Client: The target is a bacterial META domain-containing protein: MKALILNFFVALLSFGLNTCTKNPAAVADKVLVDTEWNLLSFEVIGVGESDRGSDGIFLFFKKDSTFKGRSSTNSYYGIYEAGRDDSLYIDIIASTKVGVPAGSRYGEYLQALRNSSAYEIEKKKLRIIYDDRTKALNFKAE

The starting nanobody, numbered sequentially along its chain, is: DVQLQESGGGLVQAGGSLRLSCAASGSFLDFDMTGWWRQAPGKEREFVARILQDGDTRLADSVKGRFTISIDSAENTLALQMNRLKPEDTAVYYCFALSEEIYWGQGTQVTVSS

A model of the two together, with the target as the first chain:
Amino acid sequence: MKALILNFFVALLSFGLNTCTKNPAAVADKVLVDTEWNLLSFEVIGVGESDRGSDGIFLFFKKDSTFKGRSSTNSYYGIYEAGRDDSLYIDIIASTKVGVPAGSRYGEYLQALRNSSAYEIEKKKLRIIYDDRTKALNFKAE
Amino acid sequence: DVQLQESGGGLVQAGGSLRLSCAASGSFLDFDMTGWWRQAPGKEREFVARILQDGDTRLADSVKGRFTISIDSAENTLALQMNRLKPEDTAVYYCFALSEEIYWGQGTQVTVSS
Repeated sequence: MKALILNFFVALLSFGLNTCTKNPAAVADKVLVDTEWNLLSFEVIGVGESDRGSDGIFLFFKKDSTFKGRSSTNSYYGIYEAGRDDSLYIDIIASTKVGVPAGSRYGEYLQALRNSSAYEIEKKKLRIIYDDRTKALNFKAE
Repeated sequence: DVQLQESGGGLVQAGGSLRLSCAASGSFLDFDMTGWWRQAPGKEREFVARILQDGDTRLADSVKGRFTISIDSAENTLALQMNRLKPEDTAVYYCFALSEEIYWGQGTQVTVSS
């Protein structure tokens, strides 16, 4: 499928621009931050998606350019950049590896985050695009 | 509470060099990540460089080959060596330290004149 993504995610900077913080910069999209994003599926764009391995994984972006997340047995965190042009860069700093079950996609999930380049938000859904825009992680807001 | 203080900013000619330092009230070796962000007037905050406890580094593409990040354990300082400076490098530079919480310095101005 050669669909041009015509969905302009208008960066929702406008409502938060007057809120002063001590942090050097604000996040480009306020809907992205302060929301618990629960993983629903791994997607191969234009092919299909699967919810296998998605249970219990969530991601939370903070205003201070950090993020945190958990799996059912593990946690991870780091820094991120999100631009008004829907760009996303995730730098995972620390993660635990306690009791990762056989058949788990936790390692694949972390690698997908490391290979991400863009995101899309529509209402309560977040889609993180990775692997040179060939794959996506789909999340739902709690 | 961790306190961070930058120093070493100033005015420099294009092509010149500056070395920024960041001092912490605690040991830099106790953080998972430390590094630098910068912000020019009217622009979004921009990642510059970070270093992990194990010495692994990452630099932004715009500064690769020109900037170097390091920790001096003896002095307990984080450093950013900036070479071949360009007017586009003009910004306030903030050091940061991350464990489960992020801590920011007050910022130091770097101005690169052409």

Consultant: Every structure and outcome here comes from prediction, and none from measurement.

Client: What does L29F+I102P do?

Consultant: It is predicted to be beneficial and becomes the parent sequence. Position 29 in CDR1 has no steady contact before or after, and Pro102 in CDR3 rests against the target's Thr66 as isoleucine did. Elsewhere, the binder's Trp37, Phe96 and Leu98 gain contact with the target's Ile79, Thr66 and Ile93 respectively, while its Arg58 loses a hydrogen bond to Tyr89. Proline may stiffen the loop usefully, but neither change is isolated.

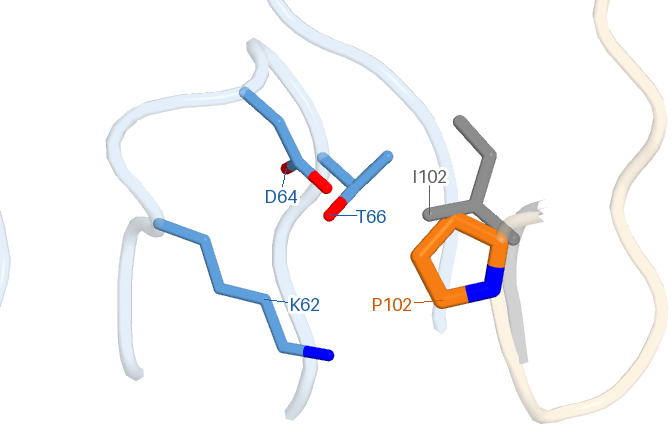
I102P near the target's Lys62, Asp64 and Thr66, with the old side chain gray, the new one orange and target residues blue. Dashes in these pictures mark polar contacts in a single prediction; the text follows the consensus of the predictions, so the two can differ.

Client: How about R58K+S99G?

Consultant: Predicted affinity is far lower, and no reliable pose emerges. In the parent sequence, Arg58 in CDR2 forms salt bridges with the target's Glu81 and Asp91 and lies against Tyr89, while the backbone of Ser99 in CDR3 hydrogen-bonds to the target's Tyr77. Lysine keeps the charge but lacks arginine's broad, flat tip, and glycine may loosen the loop. Either could be responsible.

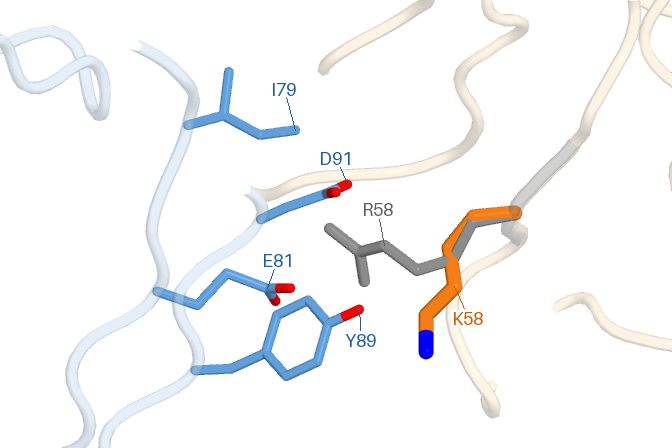
R58K overlaid on the parent pose, with the target's Glu81, Tyr89 and Asp91.

Client: And R50I?

Consultant: That variant is expected to be a much weaker binder. Arg50 in CDR2 pairs with the target's Asp91, and with isoleucine there the complex cannot be modelled with confidence. A short hydrocarbon offers the carboxylate no partner, which suggests that this salt bridge helps anchor the binder.

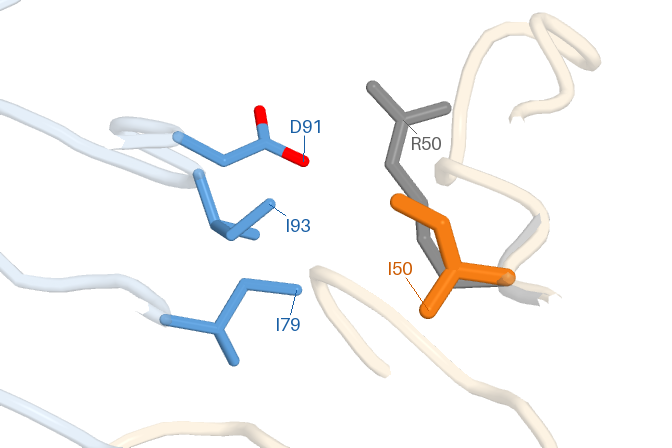
R50I overlaid on the parent pose, with the target's Ile79, Asp91 and Ile93.

Client: Where does S99T come out?

Consultant: It is predicted to be neutral, so the parent sequence stays. The backbone hydrogen bond to the target's Tyr77 gives way to a faint contact. That bond seems dispensable, and threonine's extra methyl group brings no evident gain.

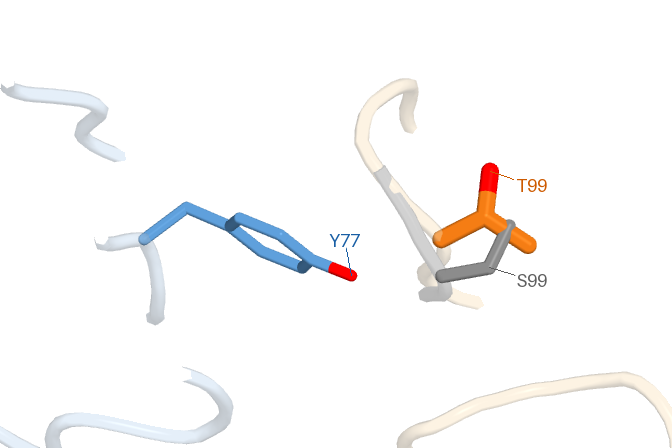
S99T beside the target's Tyr77.

Client: What happens with R58K+L98N?

Consultant: The pair is far inferior by the score and yields no trustworthy pose. Leu98 in CDR3 normally nestles against the target's Tyr77, Gly78 and Ile93, a largely nonpolar surface that probably suits a polar amide poorly. Lysine again replaces the binder's Arg58, though, so the loss cannot be pinned on asparagine.

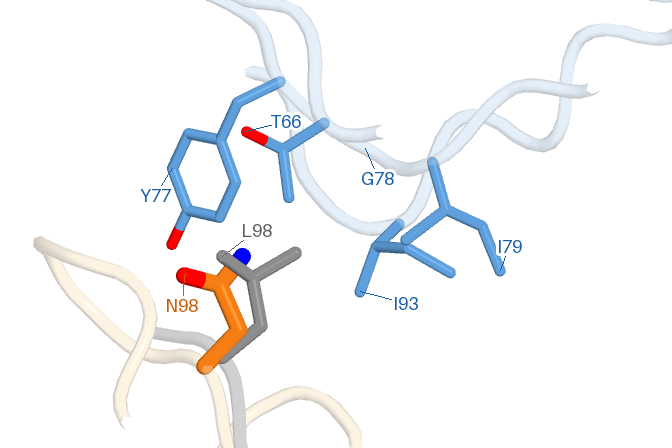
L98N overlaid on the parent pose, with the target's Tyr77, Gly78 and Ile93.

Client: What about L52Y+L98F?

Consultant: This design is predicted to bind much worse, and its placement is uncertain. Leu52 in CDR2 and Leu98 both touch the target's Ile93. Aromatic rings are larger and less adaptable than leucine, so crowding is plausible, at either position or both.

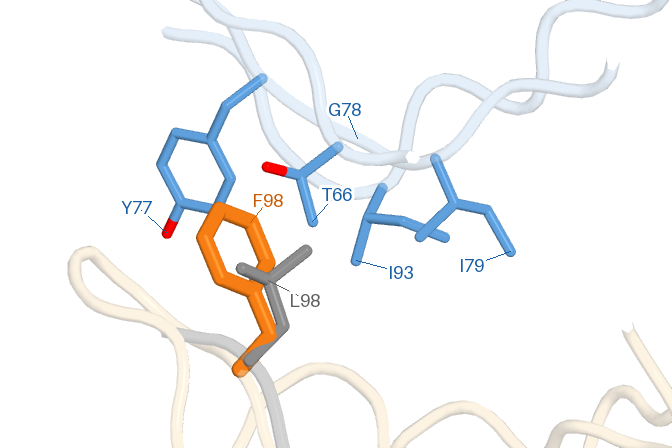
L98F overlaid on the parent pose, with the target's Tyr77, Gly78 and Ile93.

Client: How does R58Y fare?

Consultant: It is predicted to be strongly deleterious, with no dependable pose. Tyrosine could in principle stack on the target's Tyr89, but it cannot form arginine's salt bridges to Glu81 and Asp91. Since both lysine variants also fall far behind, the position may need arginine's shape as well as its charge, although lysine never appears alone.

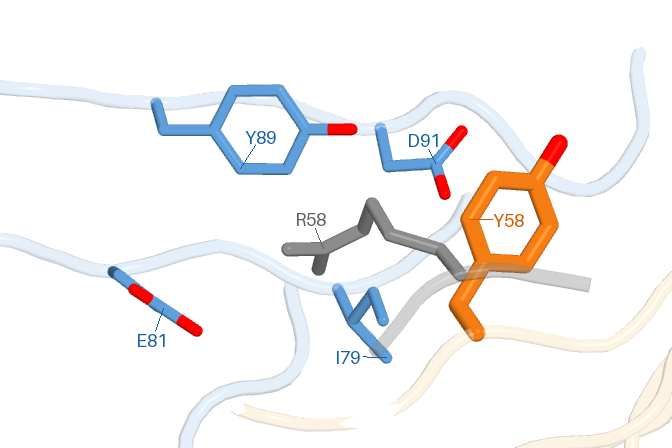
R58Y with the target's Glu81, Tyr89 and Asp91.

Client: What is the outcome for F29D+P102I?

Consultant: Predicted affinity is lower. Asp29 has no steady contact, and the restored Ile102 touches the target's Asp64 as well as Thr66. The binder's Arg45 and Arg58 gain hydrogen bonds to Ser65 and Tyr89, but its Trp37, Phe96 and Trp104 lose their packing against Ile79, Thr66 and Asp64. This partly reverses the first round and hints that the snugger fit matters more than those bonds, though Asp29 may contribute.

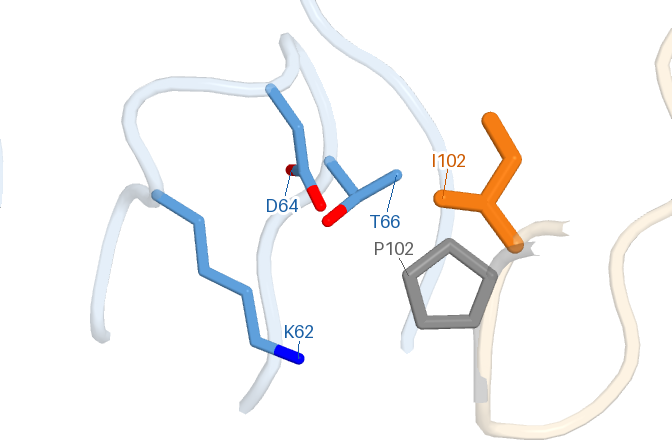
P102I near the target's Lys62, Asp64 and Thr66.

Client: And M33R+P102G?

Consultant: A far weaker binder is expected, and no convincing complex forms. Met33 in CDR1 lies across the target's Ile79 and Ile93, where arginine would bring a charge onto a hydrophobic patch. Glycine also removes proline's rigidity and the side chain that meets the target's Thr66, so both changes are suspects.

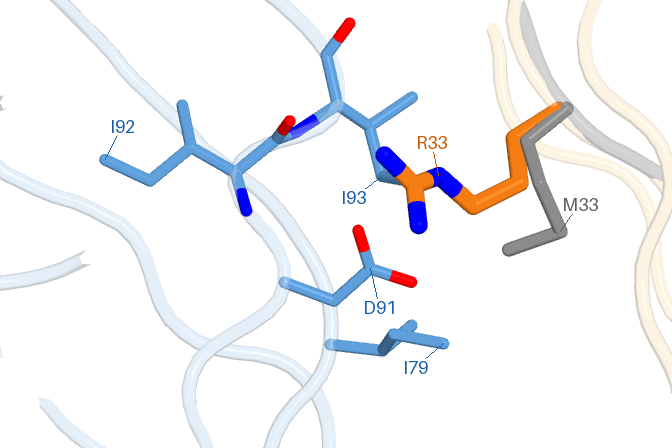
M33R overlaid on the parent pose, with the target's Ile79, Asp91 and Ile93.

Client: What does F28I+S99N give?

Consultant: It is superior by the score, and both changes enter the parent sequence. Position 28 in CDR1 makes no lasting contact with either side chain, and Asn99 only grazes the target's Tyr77, without serine's backbone hydrogen bond. The contacts do not explain the gain.

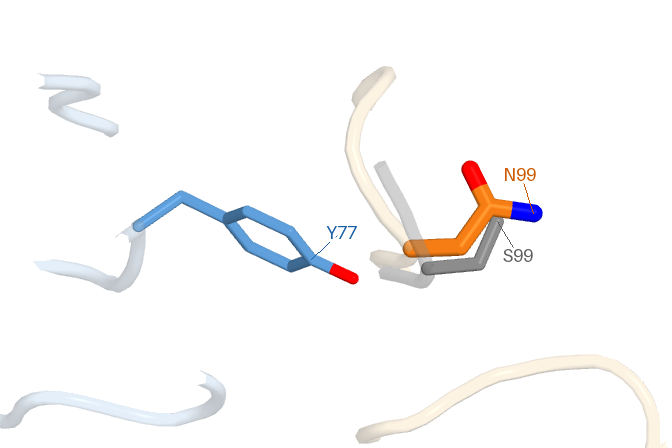
S99N beside the target's Tyr77.

Client: How does R50M+E100D compare?

Consultant: It is predicted to bind far worse and has no well-defined pose. Glu100 in CDR3 leans on the target's Tyr77 and hydrogen-bonds to it through the backbone, and the shorter aspartate may cover that ring less well. Methionine also removes Arg50's salt bridge to the target's Asp91, which, judging by R50I, could be enough by itself.

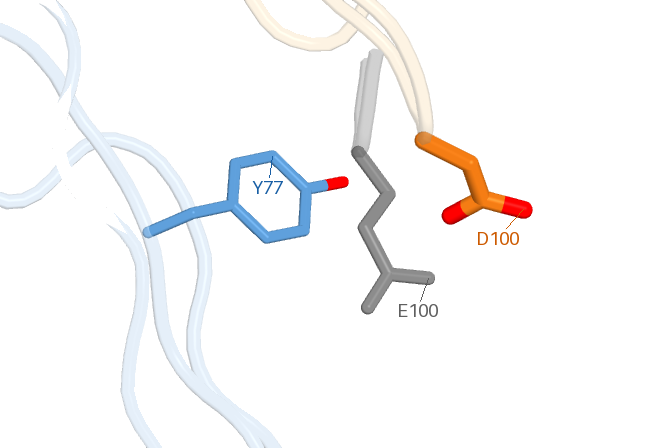
E100D overlaid on the parent pose, with the target's Tyr77.

Client: What about F96M?

Consultant: Predicted affinity is higher, and Met96 is carried forward. Phe96 in CDR3 presses against the target's Thr66 and Ile79, whereas methionine only brushes them. A slimmer, flexible side chain might let its neighbors settle more comfortably, but the contacts alone do not account for the improvement.

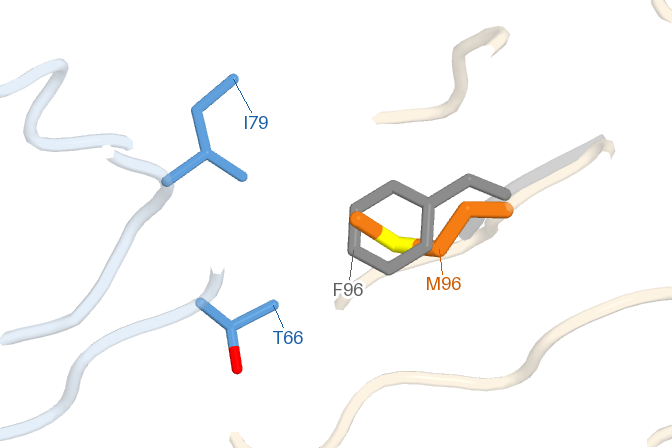
F96M with the target's Thr66 and Ile79.

Client: And D32W+P102S?

Consultant: The pair is predicted to bind better and becomes the parent sequence. In CDR1, Asp32's hydrogen bond to the target's Tyr77 is replaced by Trp32 lying against Tyr77 and Ala94. Ser102 trades proline's contact with the target's Thr66 for a hydrogen bond to Asp64. The binder's Leu98 gains Thr66 and loses Tyr77, its Trp37 leaves Ser65, and its Glu101 loses a salt bridge to Lys62. A broad ring on nonpolar surface and a hydroxyl beside a carboxylate both make chemical sense, but their shares are unknown.

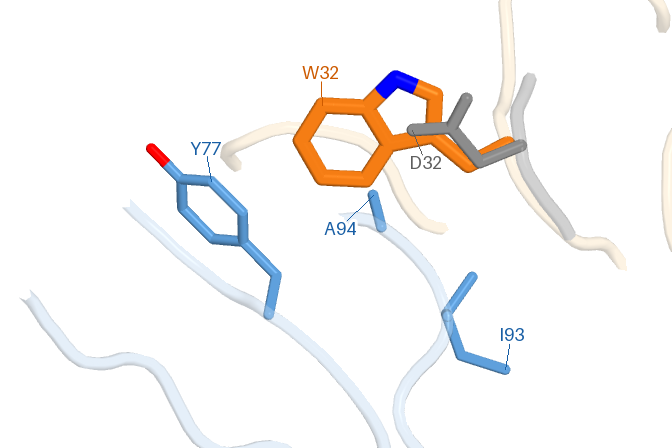
D32W with the target's Tyr77, Ile93 and Ala94.

Client: How does M33I+L52Y do?

Consultant: By the score it is far inferior. Ile33 still touches the target's Ile79 and Ile93, and Tyr52 keeps Ile93 while adding a hydrogen bond to Asp91. However, the binder's framework Phe47 loses Ile79 and Glu81, and its Arg58 loses the salt bridge to Glu81. New contacts from the binder's Arg45, Arg50 and Glu101 to Asp64, Ile79 and Lys62 apparently do not compensate. The branched isoleucine or bulky tyrosine may nudge the binder out of position.

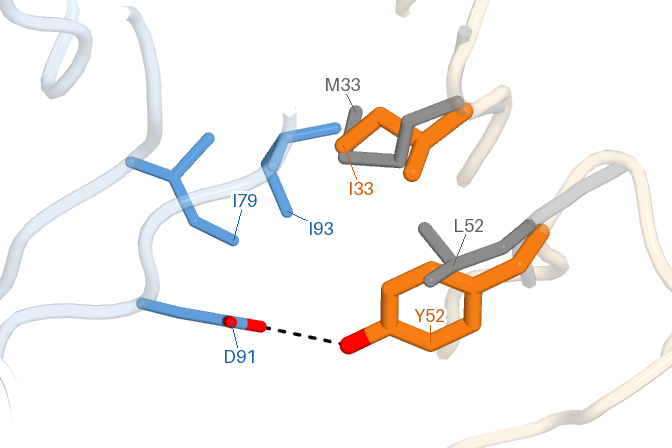
M33I+L52Y with the target's Ile79, Asp91 and Ile93.

Client: What does R50M do alone?

Consultant: It is predicted to be strongly deleterious. Met50 settles against the target's Ile79 and Ile93, but the salt bridge to Asp91 is gone. The binder's Phe47 also loses Glu81, and its Arg58 no longer packs against Tyr89 and Asp91, although Ser102 gains a hydrogen bond to Lys62. As with isoleucine, hydrophobic character seems a poor substitute for the charge.

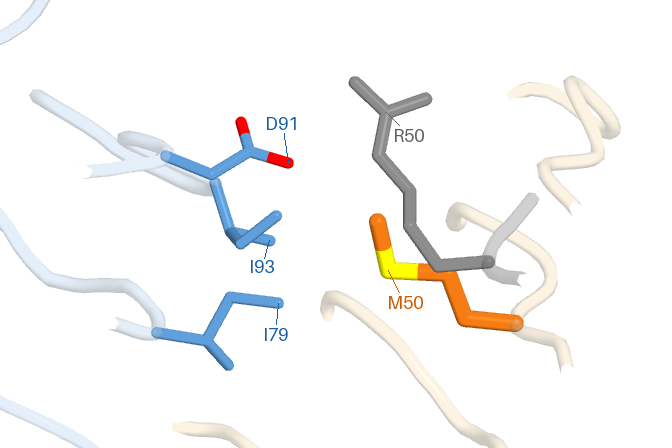
R50M with the target's Ile79, Asp91 and Ile93.

Client: Which design is best overall?

Consultant: The one carrying F28I+L29F+D32W+F96M+S99N+I102S relative to the start. It is predicted to bind far better than the starting nanobody, with a confidently modelled interface: DVQLQESGGGLVQAGGSLRLSCAASGSIFDFWMTGWWRQAPGKEREFVARILQDGDTRLADSVKGRFTISIDSAENTLALQMNRLKPEDTAVYYCMALNEESYWGQGTQVTVSS

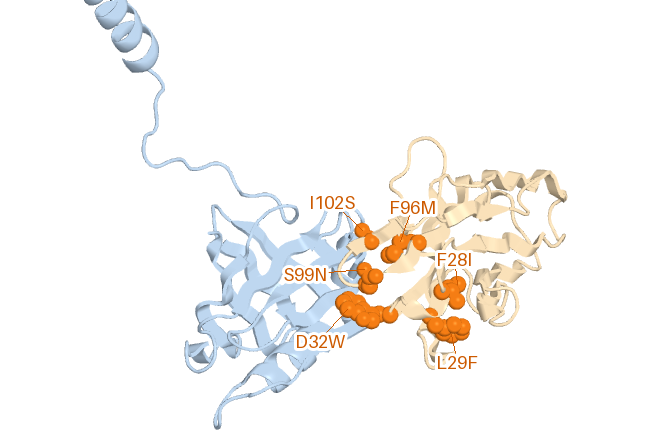
The whole final complex, with the target pale blue, the binder pale orange and side chains that differ from the start as orange spheres.

Client: So what does this target want from a binder?

Consultant: The predictions most clearly favor arginine at binder positions 50 and 58, facing the target's Asp91 and Glu81, with Arg58 also against Tyr89. Beside them, the target's Ile79 and Ile93 take nonpolar cover from Met33, Leu52 and Leu98 and from the framework's Trp37 and Phe47. Methionine is favored over phenylalanine at binder position 96.

Around that core, the best design puts Trp32 and Glu100 against the target's Tyr77, Ser102 and Trp104 within hydrogen-bonding reach of Asp64, and Glu44 in a salt bridge with Arg84. Binder position 99 tolerates serine, threonine or asparagine.

The predictions argue against replacing either arginine. More tentatively, since these changes come in pairs, they disfavor aromatic rings at 52 and 98, a polar residue at 98, charge or branching at 33, and glycine at 99 or 102. An added contact appears to be worth little if it disturbs the salt bridges or the packing around them.